Side-chain swaps in a nanobody designed against an acylphosphatase

The target is an acylphosphatase from Chitinophagaceae, possibly a single domain of it, with the sequence: MTTTHLLISGKVQGVFYRISAKKMADQLGVKGWIRNTPDGNVEALLQGDQDIINRFIAWCKKGPDGAQVSSVQVATKDNTALLTAASFEIVS

The binder is a nanobody, numbered sequentially along its chain as the target is, and it starts as: EVQLVESGGGLVQAGESLRLSCAASGSTSNIQIWGWYRQPPGKQREGVAAIFISGFTQYAESVKGRFAISKANAKNTVYLQMNSLRPEDTAVYYCKVFTNSGSYWGQGTQVTVSS

In silico complex, binder last:
């Protein structure tokens, strides 16, 4: 079980990125959250097994049709949960 | 390497306030997340609050509206303002930072809330 913090850059707001990410996270079993940032990017916190998180990250590099992902940066990775998460949620 | 020193714990009565501080030193420019955790007597350590480098904050449901996390960038210090304290808030409180190369814990500070 790991906690992974992602910063996602590109044309990623207004393209259904977050709702598509939630569908993928629910399918893979990833917990945590995703949000739009004020600077036009996307931020996510992921909890799950490393293999499942790696598959989710691979999807994030493509995103849904209409997205143009420039970068998916793993800002931190840790074995400790930050806060308890029961599901994957869009938080803004 | 990051070193963390917590302070501000103590014994207080229910309903009172405390402010915890966590001063970071060393290689602090790579810190992405600052977190407060607590370990109540006989229980596992649990997350309490977090602040991200972006300014985004999160709280455990049990402390929302009572606790506030903040950061003074110029001092490399994160704070936890704890208002309306309850006996259930009694715990050792730990600061933790997450960097791009690892994470680091403080030594903890005891908070005891009596009725």

Every structure and outcome described here is computed, and nothing has been measured.

The first design makes the swap F98L in CDR3 and is strongly disfavored by the calculation. In the starting nanobody, which serves as the parent, F98 rests against target T76, D78 and L82, whereas leucine reaches only target K77. Binder S54 gains a hydrogen bond to target E43, but binder Q32 leaves target T76, and binder I33 and A50 leave target L82. In this background, the smaller side chain appears to shift the wider interface.

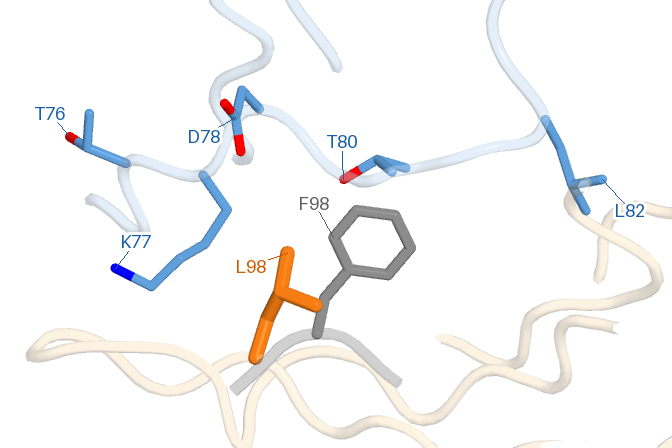
F98L is shown with target T76, K77, D78 and L82, with the old side chain gray, the new one orange and target residues blue. Only one of the repeated predictions is pictured each time, with dashes for its possible hydrogen bonds; a bond that most other predictions lack is treated as absent in the text.

K96L, also in CDR3, is predicted to be harmful. The lysine forms a salt bridge with target D78 and a hydrogen bond with target T80, while leucine merely grazes target T80 and L82. New contacts elsewhere, including a backbone hydrogen bond from binder S103 to target D78, apparently do not make up for the lost charge pair.

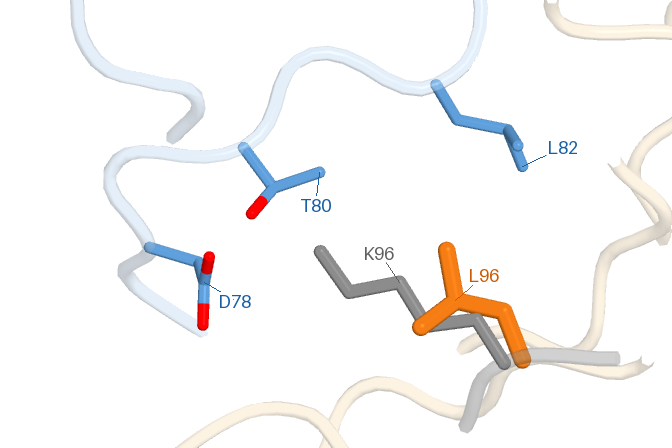
K96L is shown beside target D78, T80 and L82.

Combining F56R and Q58W in CDR2 with F98W is predicted to be very harmful. In the parent, F56 lies against target W33, R35 and V91, and Q58 hydrogen-bonds to the same tryptophan. The variant has no reliable placement on the target, so its contacts are unknown and no single swap can be blamed.

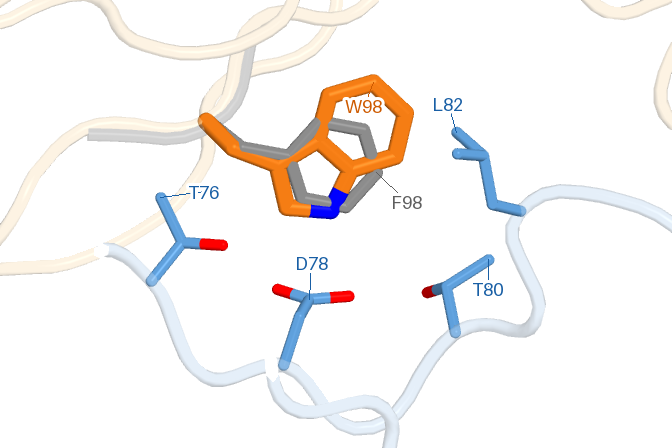
F98W is overlaid on the parent's pose, near target T76, D78 and L82.

A design carrying F56I, F98H and S103G is heavily disfavored by the calculation. It replaces two phenyl rings that meet the target and removes the serine hydroxyl that bonds to target D78. Any of these losses could matter, but the modelled complex is too uncertain to say which does.

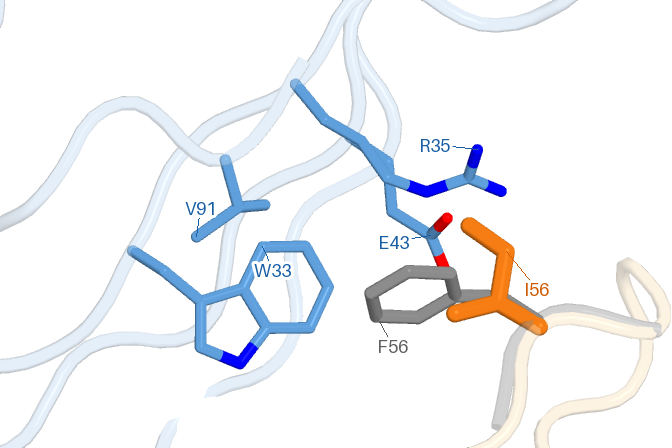
F56I is laid onto the parent's pose beside target W33, R35 and V91.

With I33V in CDR1, F56R in CDR2 and N100T in CDR3, the change is predicted to be very harmful. The parent's I33 contacts target H5 and L82, and its N100 brushes target A75 and T76. Arginine at position 56 might be repelled by target R35, although without a dependable pose this remains conjecture.

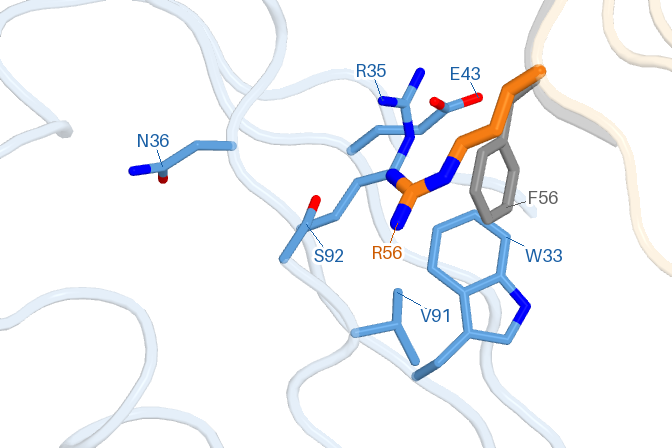
F56R is superimposed on the parent's pose with target W33, R35, E43 and V91.

The combination of I33V, F56Y and Y59R is favored by the calculation and becomes the parent. Binder V33 keeps target H5 but gives up target L82, Y56 retains the phenylalanine's partners, and R59 remains at the fringe near target L83. Binder Q32 moves from target T76 to form hydrogen bonds with target H5 and the backbone of target Q73. Meanwhile binder F98 loses target T76, and binder Y37 loses its bond to the backbone of target A81. Keeping a ring at position 56 plausibly preserves the packing there, but the gain belongs to the swaps jointly.

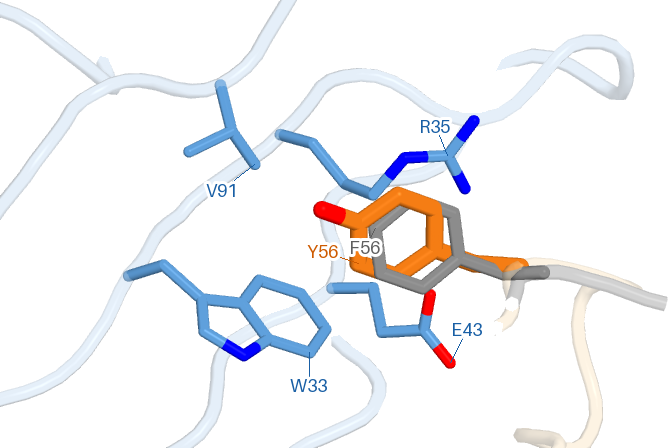
F56Y appears with target W33, R35 and V91.

F52L, R59G and N100T together are strongly disfavored by the calculation. Of the replaced residues, only F52 in CDR2 makes substantial contact, covering target H5, W33 and L45. Leucine may cover this patch of rings and aliphatic carbon less well, though the variant cannot be placed with confidence.

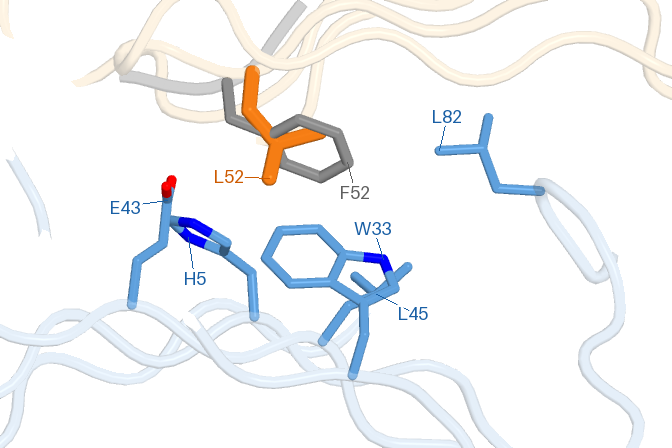
F52L is drawn among target H5, W33 and L45.

Making F52S, Y56F and R59N at once is predicted to be very harmful. No trustworthy pose emerges. Since phenylalanine at position 56 has already been seen to make the same packing contacts as tyrosine, suspicion falls mainly on the small, polar serine at position 52.

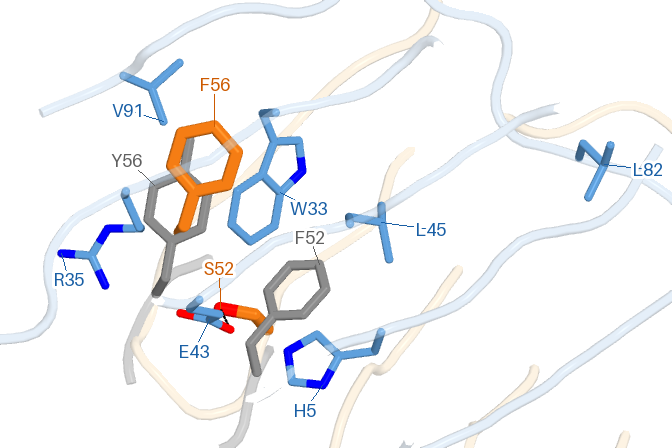
F52S and Y56F are shown with target H5, W33, R35, L45 and V91.

The set V33L, F52M and K96N is sharply disfavored by the calculation. It alters two residues that lean on target H5 and removes the charge that pairs with target D78. That last loss recalls K96L, but the new arrangement is too uncertain to interpret.

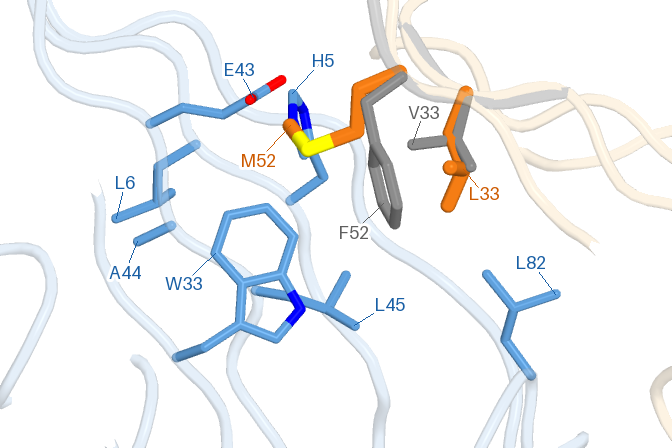
F52M and V33L are overlaid on the parent's pose near target H5, W33, L45 and L82.

On its own, F52Y is predicted to be helpful, and it is carried forward. Tyrosine sits against target H5, W33 and L45 just as phenylalanine does. It keeps the flat aromatic surface and adds a hydroxyl, but no new hydrogen bond appears, so the contacts leave the gain unexplained.

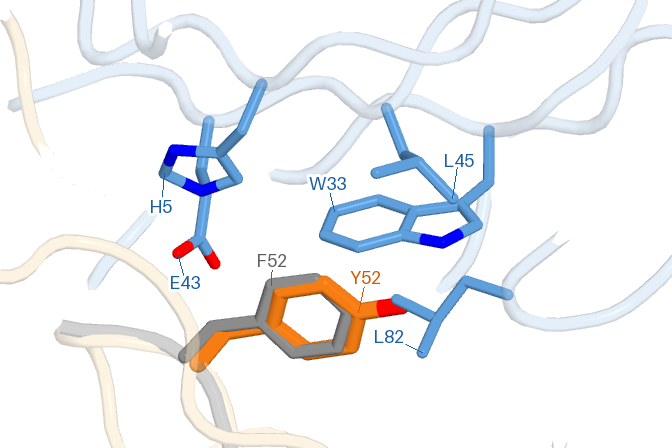
F52Y is seen with target H5, W33, E43 and L45.

Taken together, G55D, F98L and N100T are predicted to be harmless, with no clear benefit, and the parent stands. Position 55 has no lasting contact before or after, and position 100 stays marginal. F98 by now touches only target D78, and leucine exchanges this for target A75, T76 and K77. The contrast with the first design suggests that the cost of F98L depends on the surrounding sequence.

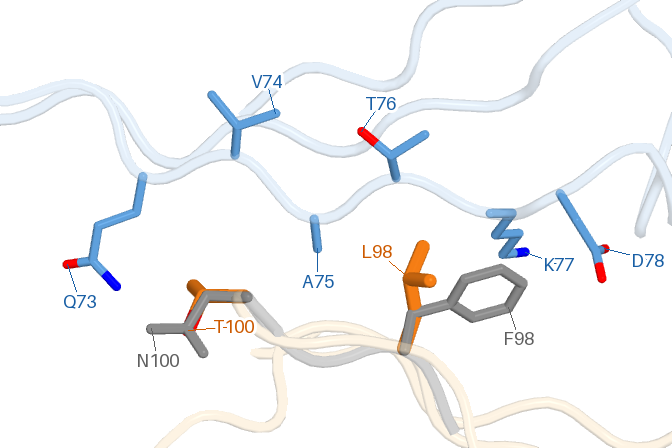
F98L and N100T are shown along target residues Q73 to D78.

Joining Q32R in CDR1 to G55D and F98L is predicted to be helpful, and all three swaps pass into the new parent. Arginine keeps the glutamine's hydrogen bond to target H5 and its packing with target H5, Q73 and A75. It also reaches target L7 and bonds to the backbone of target H5 in place of that of Q73. Binder L98 lies against target A75, T76 and D78, while D55 still has no steady partner. Binder N100 gains a backbone-to-backbone hydrogen bond with target T76, although binder S54 and Q58 lose packing with target T37 and W33, respectively. Arginine's reach is a likely contributor, but this design also differs from the preceding one in retaining N100.

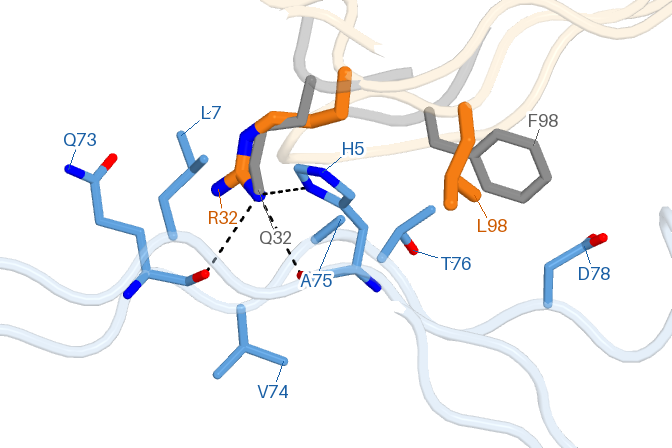
Q32R and F98L appear with target H5, L7, Q73, A75, T76 and D78.

Within CDR2, the swaps I53L, S54L and Y56Q are strongly disfavored by the calculation. The parent's I53 is peripheral, but S54 hydrogen-bonds to target R35 and E43, and Y56 spans target W33, R35 and V91. Losing both the serine hydroxyl and the ring is a plausible cause, with no reliable pose to confirm it.

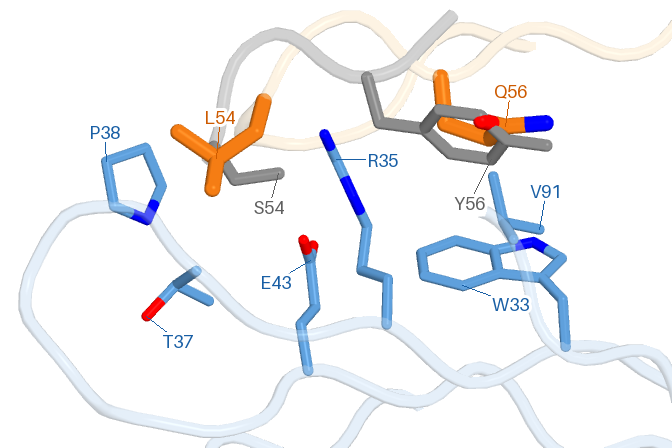
Y56Q and S54L are drawn with target W33, R35, E43 and V91.

The single swap Q58V is predicted to be very harmful. Glutamine hydrogen-bonds to target W33 and rests on target L83, whereas the shorter, nonpolar valine holds neither. Binder I53 picks up target L7, but R32 loses its bond to the backbone of target H5 and L98 parts from target D78, suggesting that the disturbance spreads.

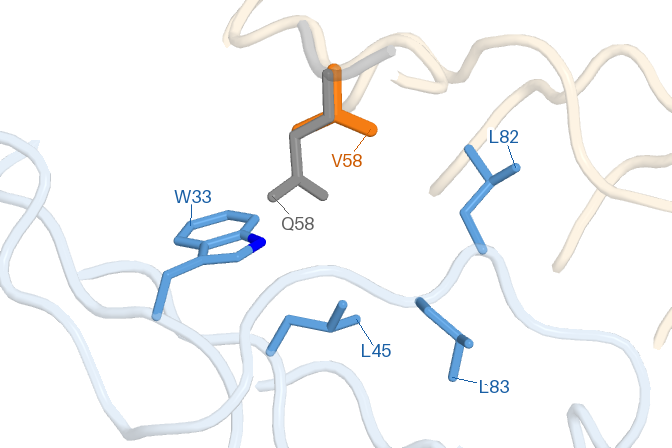
Q58V is shown near target W33, L82 and L83.

S54E alone is heavily disfavored by the calculation. Serine's hydrogen bonds to target R35 and E43 give way to a backbone bond to that arginine and packing against target T37, with the new carboxylate close to target D39. Charge repulsion and the lost hydroxyl probably outweigh the backbone bonds that binder N100 and G102 gain with target T76. Binder L98 also loses target T76 and D78.

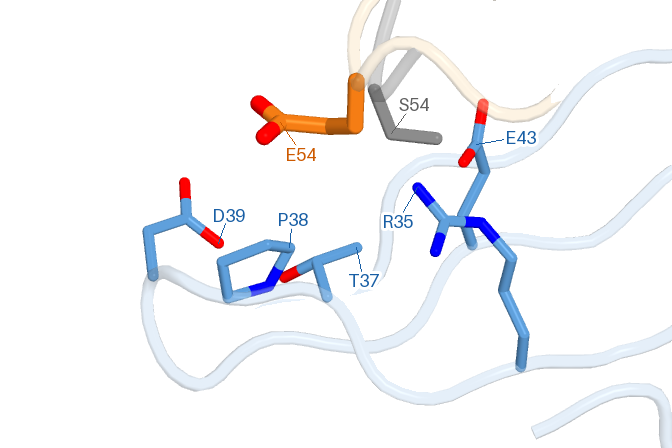
S54E is pictured with target R35, T37, D39 and E43.

A design with Y52I, Q58V and G102Q is predicted to be very harmful. Binder I52 keeps target H5 and W33 but misses target L45, and V58 touches target L83 without the bond to target W33. Position 102 only skims target T76 either way, and binder R32 loses its packing against target H5. Given its effect alone, Q58V could account for the result.

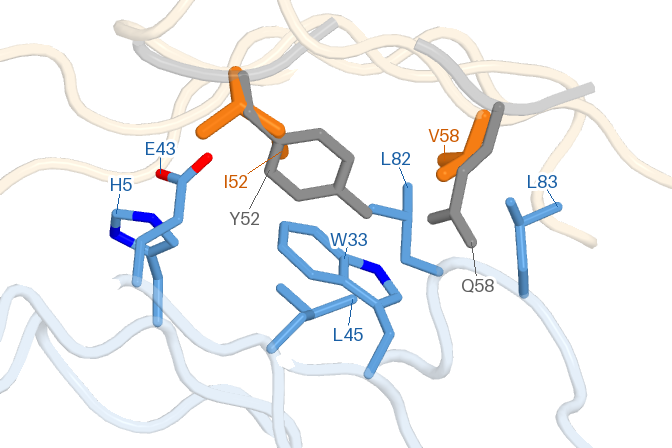
Y52I and Q58V are shown among target H5, W33, L45 and L83.

Q58I is strongly disfavored by the calculation. Isoleucine nestles against target L82 and L83 but cannot hydrogen-bond to target W33. In CDR3, L98 loses target T76 and D78, and T99 loses its backbone pairing with target T76. Together with Q58V, this suggests that hydrophobic contact is no substitute for the glutamine amide.

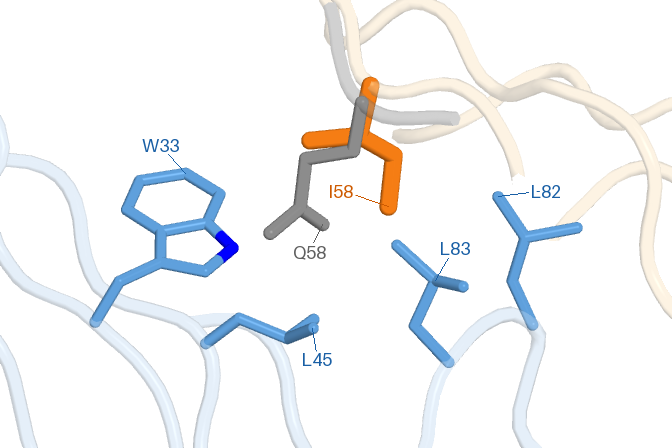
Q58I appears beside target W33, L82 and L83.

Introducing Y52V, S54T and S101F is predicted to be very harmful. Valine keeps target H5 and W33 but trades target L45 for E43, threonine preserves the hydrogen bonds to target R35 and E43, and F101 finds no steady partner. Binder Q58 regains packing with target W33, while R32 loses target L7 and its bond to the target H5 backbone, and L98 loses target D78. The missing ring at position 52 is a reasonable suspect, though its effect is not isolated.

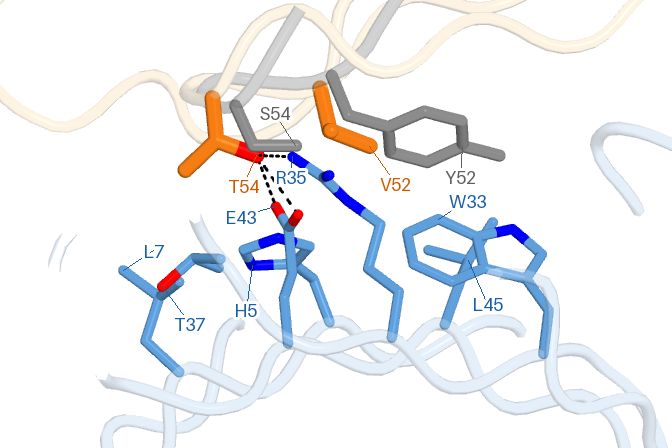
Y52V and S54T are drawn with target H5, W33, R35, E43 and L45.

The best design overall is the parent formed by adding Q32R, G55D and F98L to the earlier I33V, F56Y, Y59R and F52Y. The calculation strongly favors it over the start and models its interface with confidence. Its sequence is: EVQLVESGGGLVQAGESLRLSCAASGSTSNIRVWGWYRQPPGKQREGVAAIYISDYTQRAESVKGRFAISKANAKNTVYLQMNSLRPEDTAVYYCKVLTNSGSYWGQGTQVTVSS

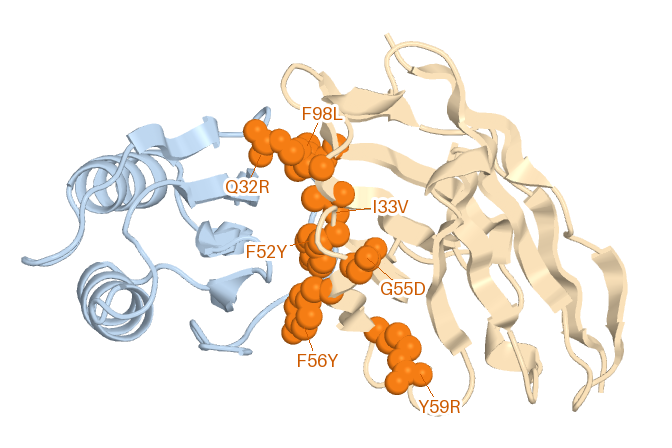
The whole final complex is shown with the target pale blue, the binder pale orange and the side chains that differ from the start as orange spheres.

Against this target, the predictions favor a binder that covers the exposed strands with aromatic rings and surrounds them with well-placed polar groups. The preferred design has tyrosine at position 52 over target H5, W33 and L45, and another at position 56 over target W33, R35 and V91. Beside them, a small hydroxyl side chain at position 54 bridges target R35 and E43, and glutamine at position 58 bonds to target W33. A long, hydrogen-bonding arginine at position 32 appears to suit target H5 and L7, although it is tested only in combination. Along the target loop, the predictions favor lysine at position 96 opposite target D78, accompanied by hydrophobic packing from position 98 and backbone pairing of binder T99 and N100 with target T76.

The calculation disfavors branched hydrophobic residues at position 58, glutamate at position 54 and loss of the charge at position 96. Every design lacking a ring at position 52 or 56 also fares poorly, though each carries other swaps. Leucine at position 98 is tolerated only in the later backgrounds, so that choice is best judged together with the rest of the interface.